The target is an ester cyclase from Mycobacterium decipiens: MELAVTNDSAGDIVREIIECAWNLGELEVIDRRIATSFVRHTSRGDLVGPQVFKDRIWAVRAAFDGFHTQIHDIGGRQDQAYCRYSVSGRHTGTFLGFEPTGRDVEFDGAVIAHSLADQLIEEWEYVDAALLAAQLGAHQP

The starting design is a 90-residue minibinder: SLFDRFVAALADQLRKTYHSKESVDAAEADFNSASPEKKQQLERLVERAKRGEITFDELEAELADIVKDFPVIQNFSDDLYFFIIFHYYN

The two are predicted to dock like this:
């Protein structure tokens, strides 16, 4: 090809996923931007593939009214990005089959993402899950 | 057994949370194929959680260890973590 086609940066992809999928529920972006081999590493385990990612987004959005992810920083290189964000919402829907608590959540998070050919192939998620549980009314021993 | 009741209860909750019956069925099958050692590990973890003998961070680490060899169960690792917290600690 004579004309170069510039791939979107990893940061552009991360922003699009947050704004379209997480904030608006437009989950078709996940099929386009998440590779079939995609792995998201969390401290609780690795999540694999676009369908798992869509299912998680849908379930979270169903459980939290006014769910919003606010981007604070995105940076990095063409094929590597970091994003610092905060999450807010109210627990008004069923979460894992449990009754809503009506509690508000607000917590910070970060991801590091790697991309190839306009898709994310790997991501590391950094959130304080114990803090989230506590905000929802769980009591830590 | 405690393991069987745990898996059944978790699967019921996942079916209320997710649209895909097939993915929950696959997770349930993956659990049921676990070695006796892994089943015991989970049972003991649940019992310690019920007694308040582990922190949420310790639970997080031990669950990650249990599920790391089970790709289908691992995809529900967040669900597993929060299920134990809300079902057994409160």
């Amino acid at each position: 090809m004579e004309l170069a086609v510039t791939n979107d940066s990893a940061g552009d992809i991360v922003r699009e996923i947050i704004e379209c999928a997480w904030n608006l529920g437009e989950l078709e972006v996940i099929d386009r931007r998440i590779a079939t081999s995609f792995v998201r590493h969390t401290s609780r385990g690795d999540l694999v593939g676009p369908q798992v990612f869509k299912d998680r987004i849908w379930a979270v959005r169903a459980a939290f009214d006014g769910f919003h992810t606010q981007i604070h920083d995105i940076g990095g290189r063409q094929d590597q990005a970091y994003c610092r964000y905060s999450v807010s919402g109210r627990h008004t829907g069923t979460f894992l089959g449990f009754e809503p608590t009506g509690r508000d959540v607000e917590f910070d998070g970060a991801v590091i993402a790697h991309s190839l050919a306009d898709q994310l192939i790997e991501e590391w998620e950094y959130v304080d899950a114990a803090l989230l549980a506590a905000q929802l009314g769980a009591h830590q021993p | 057994s405690l393991f069987d009741r745990f898996v059944a209860a978790l699967a019921d909750q996942l079916r209320k949370t997710y649209h895909s019956k097939e993915s929950v069925d696959a997770a349930e099958a993956d659990f049921n194929s676990a070695s006796p050692e892994k089943k015991q590990q989970l049972e003991r973890l649940v019992e310690r959680a019920k007694r308040g003998e582990i922190t949420f961070d310790e639970l997080e680490a031990e669950l990650a260890d249990i599920v790391k060899d089970f790709p289908v169960i691992q995809n529900f690792s967040d669900d597993l973590y929060f299920f134990i917290i809300f079902h057994y600690y409160n």

The site on the target includes the stretch from T42 to V48, a helical face from V52 to A59, a loop carrying L96, G97 and F98, and a largely nonpolar helix from A129 to L136 that leads into a tail ending at P141. It also includes the basic R44 and R56 and the acidic D46, D55 and E125. Every structure and outcome here is a computed prediction, and none has been tested in the laboratory.

All edits are to the binder. Each design is made from the running best and compared with it, beginning with the starting design.

Problem. F82L/F86L replaces two aromatic side chains in the binder's fifth helix with leucine. How does the design fare?

Solution. The pair is predicted to impair binding severely. In the running best, F82 rests against target L96, A129, L132 and A133, and F86 against target F98, L136 and A138. With the leucines, no reliable bound arrangement emerges. Leucine is hydrophobic too, but it is smaller and lacks a flat ring, so it may fill this broad nonpolar patch poorly. The loss cannot be divided between the edits, and neither is kept.

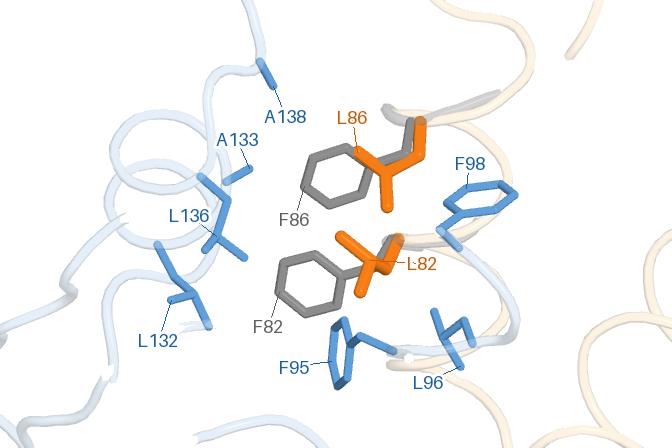
F82L/F86L overlaid on the earlier pose near target L96, F98, L132, A133 and L136, with old side chains gray, new ones orange and target residues blue. These views use one predicted model apiece and draw its polar contacts as dashes; a bond that most other predictions lack is treated as absent in the text.

Problem. What does Q74S, a shorter polar side chain in the fifth helix, do?

Solution. It is predicted to impair binding greatly. Binder Q74 lies against target D46 and hydrogen-bonds to its backbone, whereas the serine design cannot be placed on the target with confidence. Serine can form hydrogen bonds, but it may be too short to reach this strand. Q74 stays.

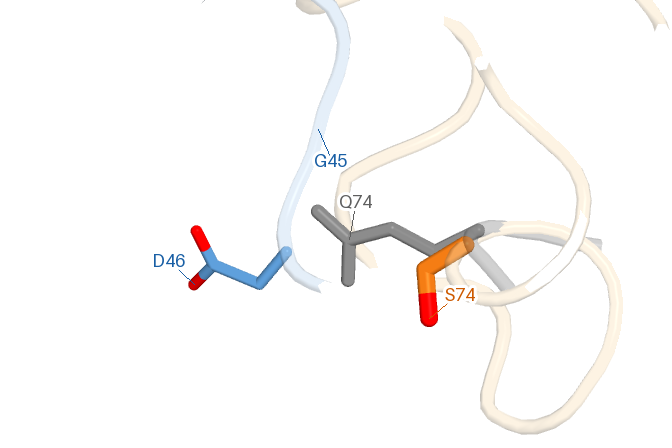
Q74S overlaid on the earlier pose, beside target G45 and D46.

Problem. V72H puts a polar ring in place of a small branched side chain in the same helix. What follows?

Solution. V72H is predicted to impair binding and is dropped. Neither valine nor histidine makes a lasting contact with the target, so the interface does not explain the result. Histidine might disturb the binder's own packing.

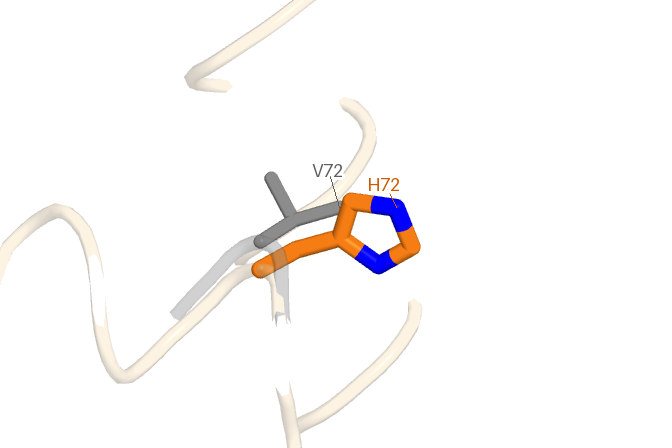
V72H, with no target residue near enough to be drawn.

Problem. How does F82M, which trades a ring for a flexible hydrophobic chain, compare with the running best?

Solution. The edit is predicted to impair binding sharply. The contacts of binder F82 with target L96, A129, L132 and A133 give way to an uncertain pose. Here position 82 changes alone, and hydrophobicity is evidently not enough. A broad, rigid ring probably spans the target's loop and helix better than methionine does, a reading that also fits the leucine design. F82 remains.

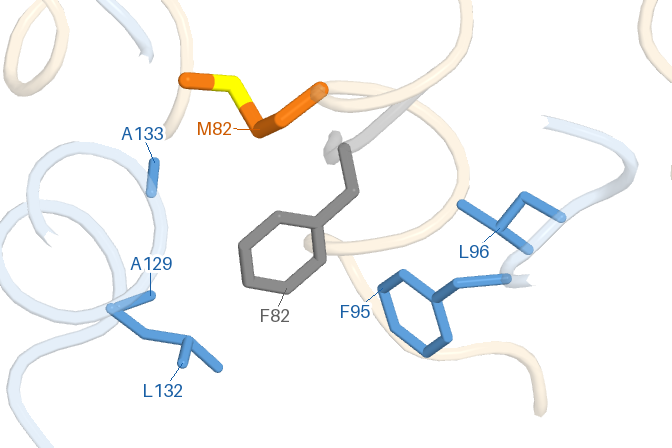
F82M overlaid on the earlier pose among target F95, L96, A129, L132 and A133.

Problem. E60Y exchanges an acid for an aromatic residue in the binder's fourth helix. What is the effect?

Solution. Binding is predicted to be heavily impaired. Binder E60 lies along target S43 and R44, hydrogen-bonding to the serine and forming a salt bridge with the arginine. The tyrosine design has no dependable pose. Removing the negative charge and adding bulk beside R44 are both plausible causes, and the glutamate is retained.

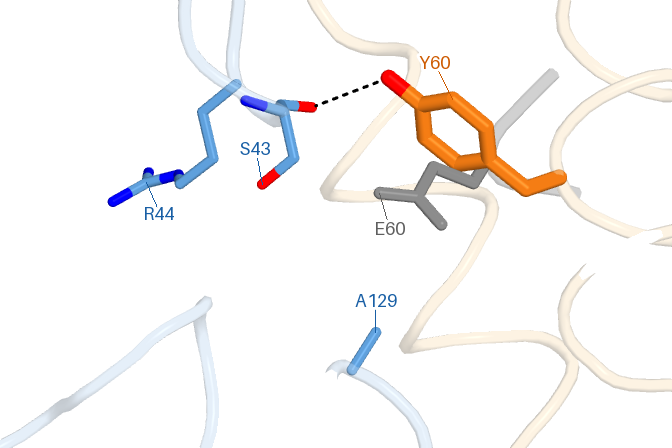
E60Y with target S43, R44 and A129.

Problem. What happens with Y81I, which puts a branched aliphatic residue in the fifth helix?

Solution. This edit is predicted to impair binding by a wide margin. Binder Y81 leans on target R44 and A129 and hydrogen-bonds to the backbone of target A130. With isoleucine, the complex is not confidently modelled. Tyrosine offers a flat face for packing and a hydroxyl at its tip, and isoleucine has neither, which may explain the loss. Y81 is kept.

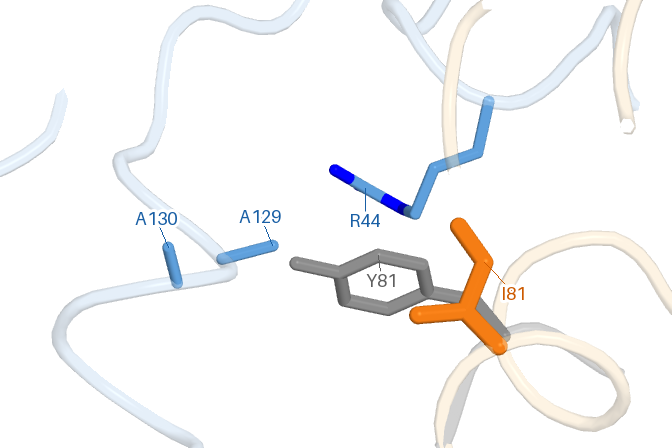
Y81I overlaid on the earlier pose, next to target R44, A129 and A130.

Problem. L14M/F86Y combines a methionine in the first helix with an added hydroxyl in the fifth. How does it compare?

Solution. Together the edits are predicted to impair binding greatly. Binder L14 has no consistent target contact, while F86 sits against target F98, L136 and A138, and the edited design finds no convincing placement. A hydroxyl may be unwelcome in such nonpolar surroundings, but methionine could equally unsettle the binder's fold. Both edits are discarded.

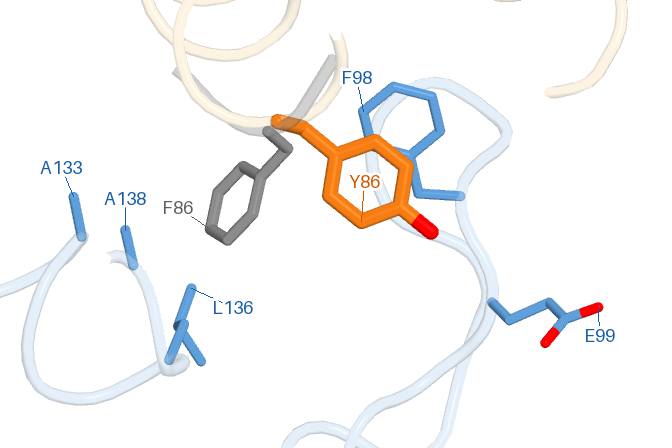
F86Y overlaid on the earlier pose near target F98, A133, L136 and A138.

Problem. Q74N/Y89G shortens an amide in the fifth helix and removes a side chain near the binder's C-terminus. What is the result?

Solution. The combination is predicted to impair binding. Binder N74 preserves glutamine's packing on target D46 and the hydrogen bond to its backbone. Binder Y89, however, rests on target P141, whereas G89 only grazes target H139. Aromatic rings pack well against proline, so that lost contact is the more visible explanation, though neither edit is tested alone. The running best is unchanged.

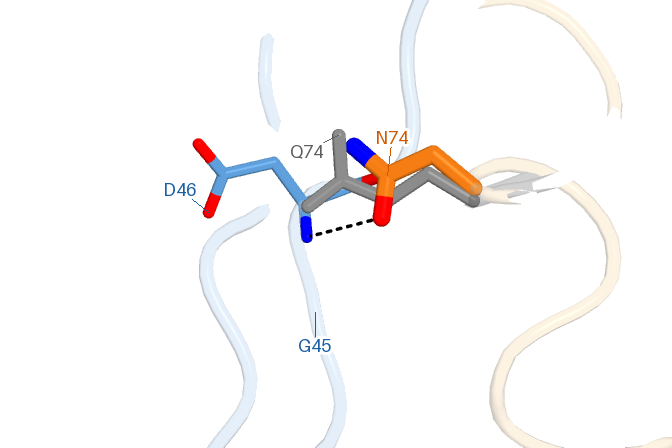
Q74N beside target G45 and D46.

Problem. What comes of D78S, which makes an acidic position in the fifth helix neutral?

Solution. D78S is predicted to impair binding severely. Binder D78 packs against target R44 and forms salt bridges with both R44 and R56, and the serine design yields no trustworthy pose. Although the aspartate is also near the like charge of target E125, pairing with the arginines appears to outweigh any repulsion. D78 stays.

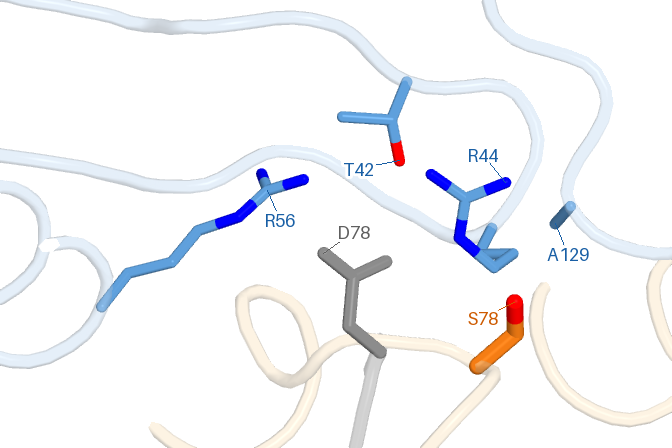
D78S overlaid on the earlier pose with target T42, R44, R56 and A129.

Problem. I54F/H87T enlarges a binder loop residue and shrinks one late in the fifth helix. How does this design do?

Solution. It is predicted to impair binding substantially, and it is set aside. Binder I54 only brushes target P141, and binder H87 only brushes target F98, yet the edited design has no reliable pose. Such slight contacts do not account for so large a loss, and either edit could be responsible.

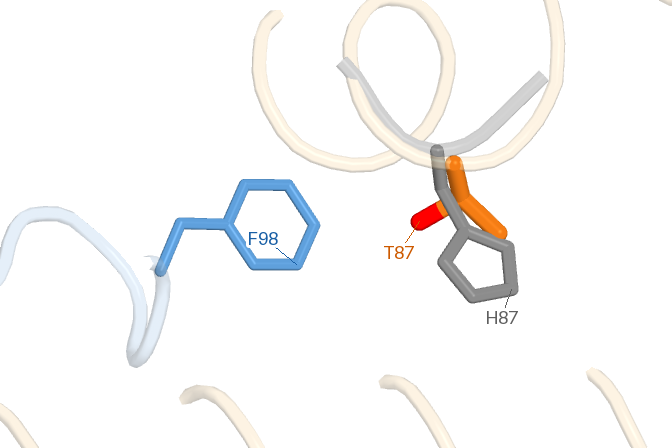
H87T overlaid on the earlier pose near target F98.

Problem. D78E keeps the negative charge and lengthens the side chain by a methylene group. What changes?

Solution. Binding is predicted to be greatly impaired. The salt bridges from binder D78 to target R44 and R56 give way to an unresolved placement. Taken with D78S, this suggests that the position needs both the charge and the reach of aspartate. Glutamate may overshoot the arginines or bring its charge too close to target E125. Aspartate is retained.

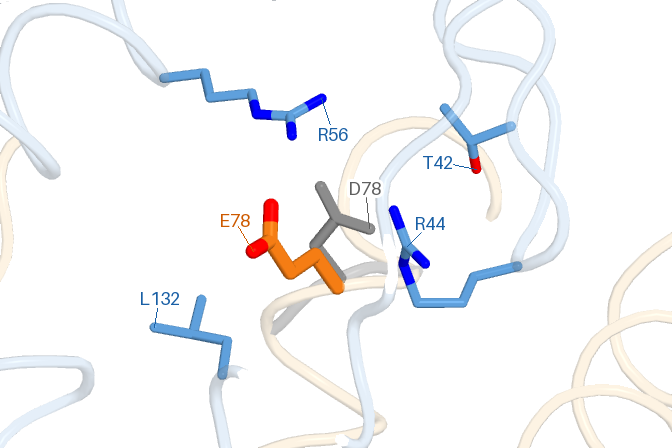
D78E overlaid on the earlier pose with target T42, R44, R56 and L132.

Problem. What does S77G, the removal of a small side chain from the fifth helix, do?

Solution. The edit is predicted to impair binding strongly. Binder S77 lies against target R44, and the glycine design does not settle confidently on the target. Glycine gives up that packing and tends to loosen helices, either of which might matter in this sequence. The starting design remains the running best.

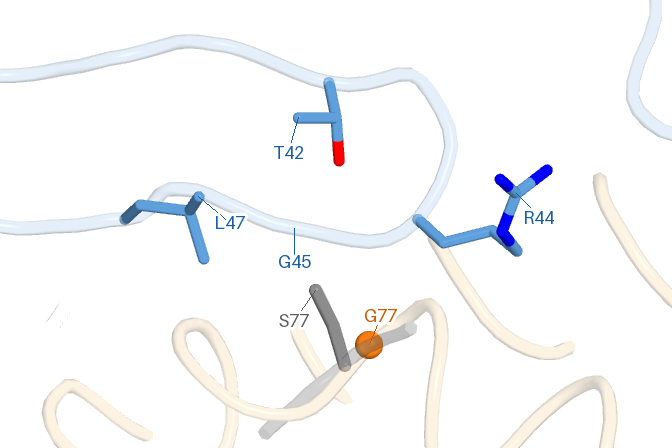
S77G near target T42, R44, G45 and L47.

Problem. H19P/S77G pairs that glycine with a proline in the loop after the binder's first helix. How does the pair fare?

Solution. It is predicted to improve binding greatly. Binder P19 rests on target W58, as histidine does, while G77 hardly reaches target R44. Elsewhere, binder F56 gains packing on target P141 and binder F86 on target A133. Binder E60 loses its hydrogen bond to target S43, and binder Q74 loses its contacts with target D46, so these are dispensable in the new background.

Since S77G alone is strongly unfavorable, adding H19P is what reverses the outcome. Proline may stiffen the loop, and its ring suits the face of a tryptophan. H19P is not tested alone, so whether the glycine now helps or is merely tolerated is unknown. Both edits are carried forward in the new running best.

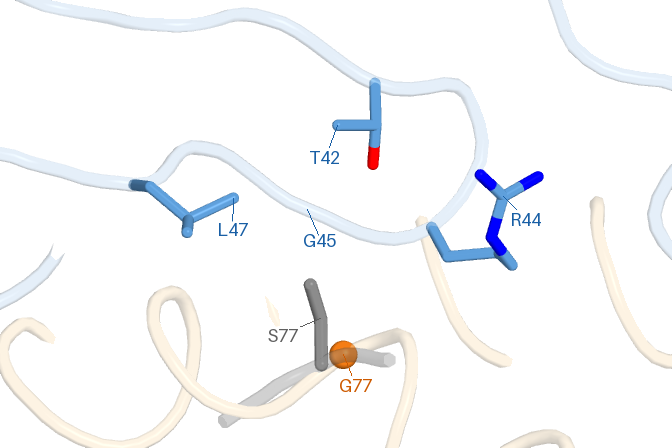
S77G in the H19P/S77G design, near target T42, R44, G45 and L47.

Problem. What is the effect of E60D, a shorter acid in the fourth helix?

Solution. E60D is predicted to impair binding. Binder D60 keeps the salt bridge and packing with target R44 but no longer lies against target S43. Binder D78 also loses packing on target R44 and R56, and binder Y81 loses its hydrogen bond to target A130, although binder Q74 regains its bond to the backbone of target D46. Charge alone seems insufficient, with glutamate's length probably helping the neighboring contacts to fit. E60 stays.

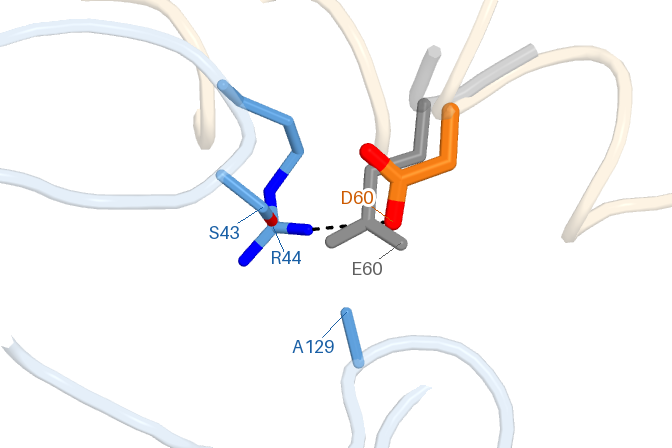
E60D with target S43, R44 and A129.

Problem. N75D turns an amide in the fifth helix into an acid of similar size. What follows?

Solution. The change is predicted to impair binding severely. Binder N75 hydrogen-bonds to the backbone of target V48 and touches target V52, while its own backbone bonds to target R56 and to the backbone of target D46. The aspartate design has no credible pose. A charged aspartate cannot donate a side-chain hydrogen bond as asparagine can, and it may also be repelled by target D46. The edit is not adopted.

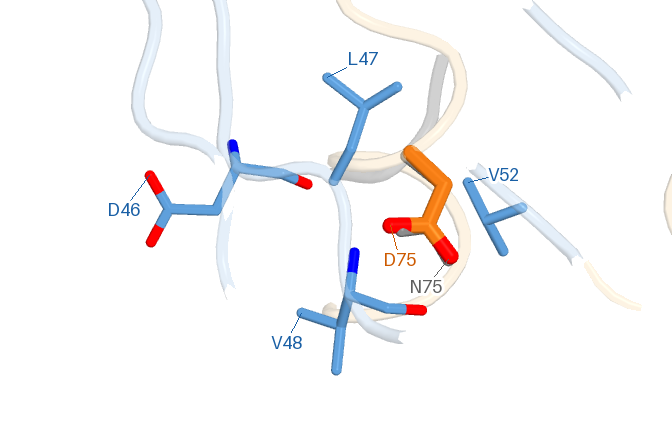
N75D overlaid on the earlier pose beside target D46, L47, V48 and V52.

Problem. S23L/Y81W puts larger side chains in the second and fifth helices. How does it compare with the running best?

Solution. The pair is predicted to impair binding greatly. Binder L23 packs against target D55, which serine scarcely reaches. Binder W81 keeps tyrosine's contacts with target R44 and A129 and adds A133, but loses the hydrogen bond to the backbone of target A130. Binder F56 also loses its packing on target A138 and its backbone bond to target Q140, and binder D78 no longer packs on target R56. The larger ring may shift its neighbors, though this design alone cannot separate the edits. It is not carried forward.

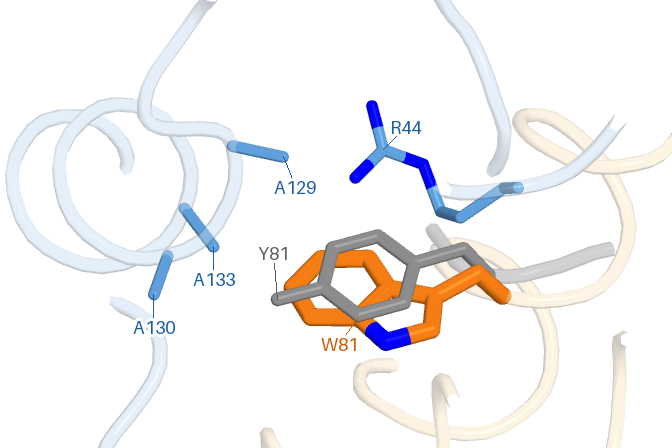
Y81W with target R44, A129, A130 and A133.

Problem. What does S23L do by itself?

Solution. It is predicted to improve binding. Where binder S23 only skims target D55, L23 now rests against target V52, a hydrophobic pairing that plausibly extends the interface. This also points to Y81W as the harmful edit in the previous design. Both isoleucine and tryptophan lack tyrosine's shape and hydroxyl, and neither preserves its hydrogen bond in a confident pose. S23L joins the running best.

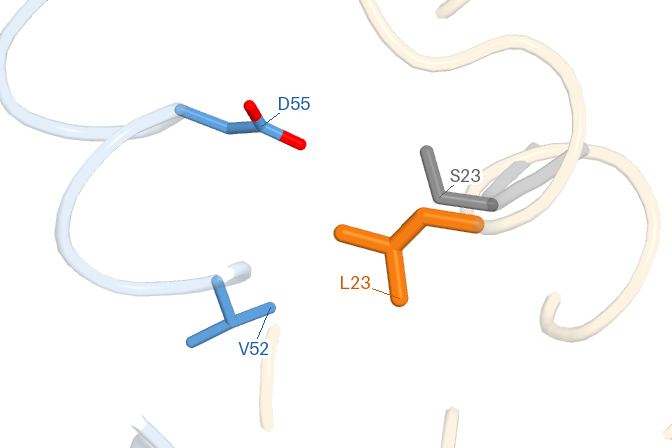
S23L beside target V52 and D55.

Problem. L42F introduces an aromatic ring into the binder's third helix. What is the outcome?

Solution. Binding is predicted to stay about the same. Neither side chain is in steady contact with the target. Binder T17 gains a hydrogen bond to the backbone of target T94 and packing on target F95, and binder Y18 gains a hydrogen bond to target R56, while binder D79 loses contact with target L96. These shifts bring no clear net benefit, and L42 is retained.

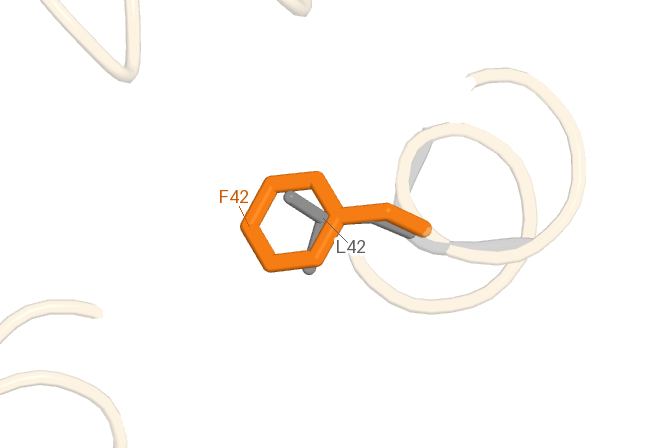
L42F, with no target residue close enough to be shown.

Problem. How does D79Y, an aromatic residue in place of an acid in the fifth helix, fare?

Solution. It is predicted to impair binding by a large margin. Binder Y79 packs on target L96 just as aspartate does. Binder E60 recovers its hydrogen bond to target S43, but binder Y18 loses contact with target A59 and binder F56 with target P141. A ring beside a leucine looks chemically attractive, yet its bulk may shift the binder and loosen contacts elsewhere. D79 stays.

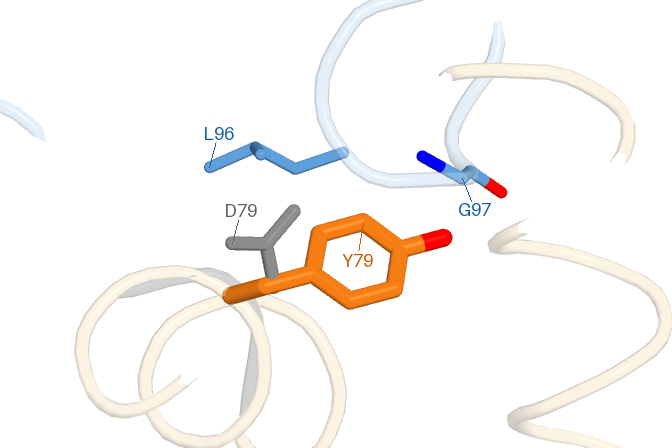
D79Y next to target L96 and G97.

The best design overall carries H19P/S23L/S77G. It is predicted to improve binding greatly over the starting design, and its interface is modelled with confidence: SLFDRFVAALADQLRKTYPSKELVDAAEADFNSASPEKKQQLERLVERAKRGEITFDELEAELADIVKDFPVIQNFGDDLYFFIIFHYYN

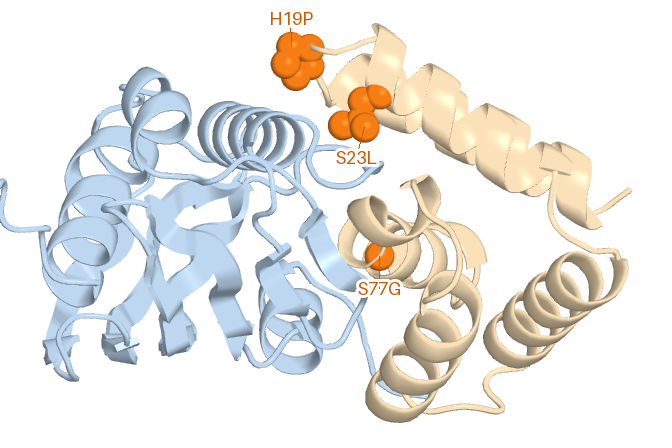
The final complex, with the target pale blue, the binder pale orange and the side chains that differ from the start as orange spheres.

The predictions favor a binder that covers the target's nonpolar patch with aromatic rings. Binder F82 spans target L96, F98, A129, L132 and A133, with binder F86 beside it on target F98, A133, L136 and A138. The evidence for phenylalanine is direct at 82, but comes only from paired edits at 86. Binder F56, never edited, and Y89 cover the target's tail out to P141.

The polar part of the site favors closely matched side chains: glutamate at binder position 60 for target R44, aspartate at 78 for target R44 and R56, asparagine at 75 for the backbone of target V48, and tyrosine at 81 for the backbone of target A130. On the target's V52 to A59 helix, the predictions favor leucine at binder position 23 against V52 and proline at 19 against W58, the latter tested only alongside G77.

They argue against changing the length or charge of the acids at binder positions 60 and 78, placing an acid at 75, putting isoleucine or tryptophan at 81, or adding a bulky ring at 79. Q74S, V72H and S77G without the proline are also unfavorable in the starting sequence. Even a chemically conservative edit can be costly here, and an added contact does not by itself improve predicted binding.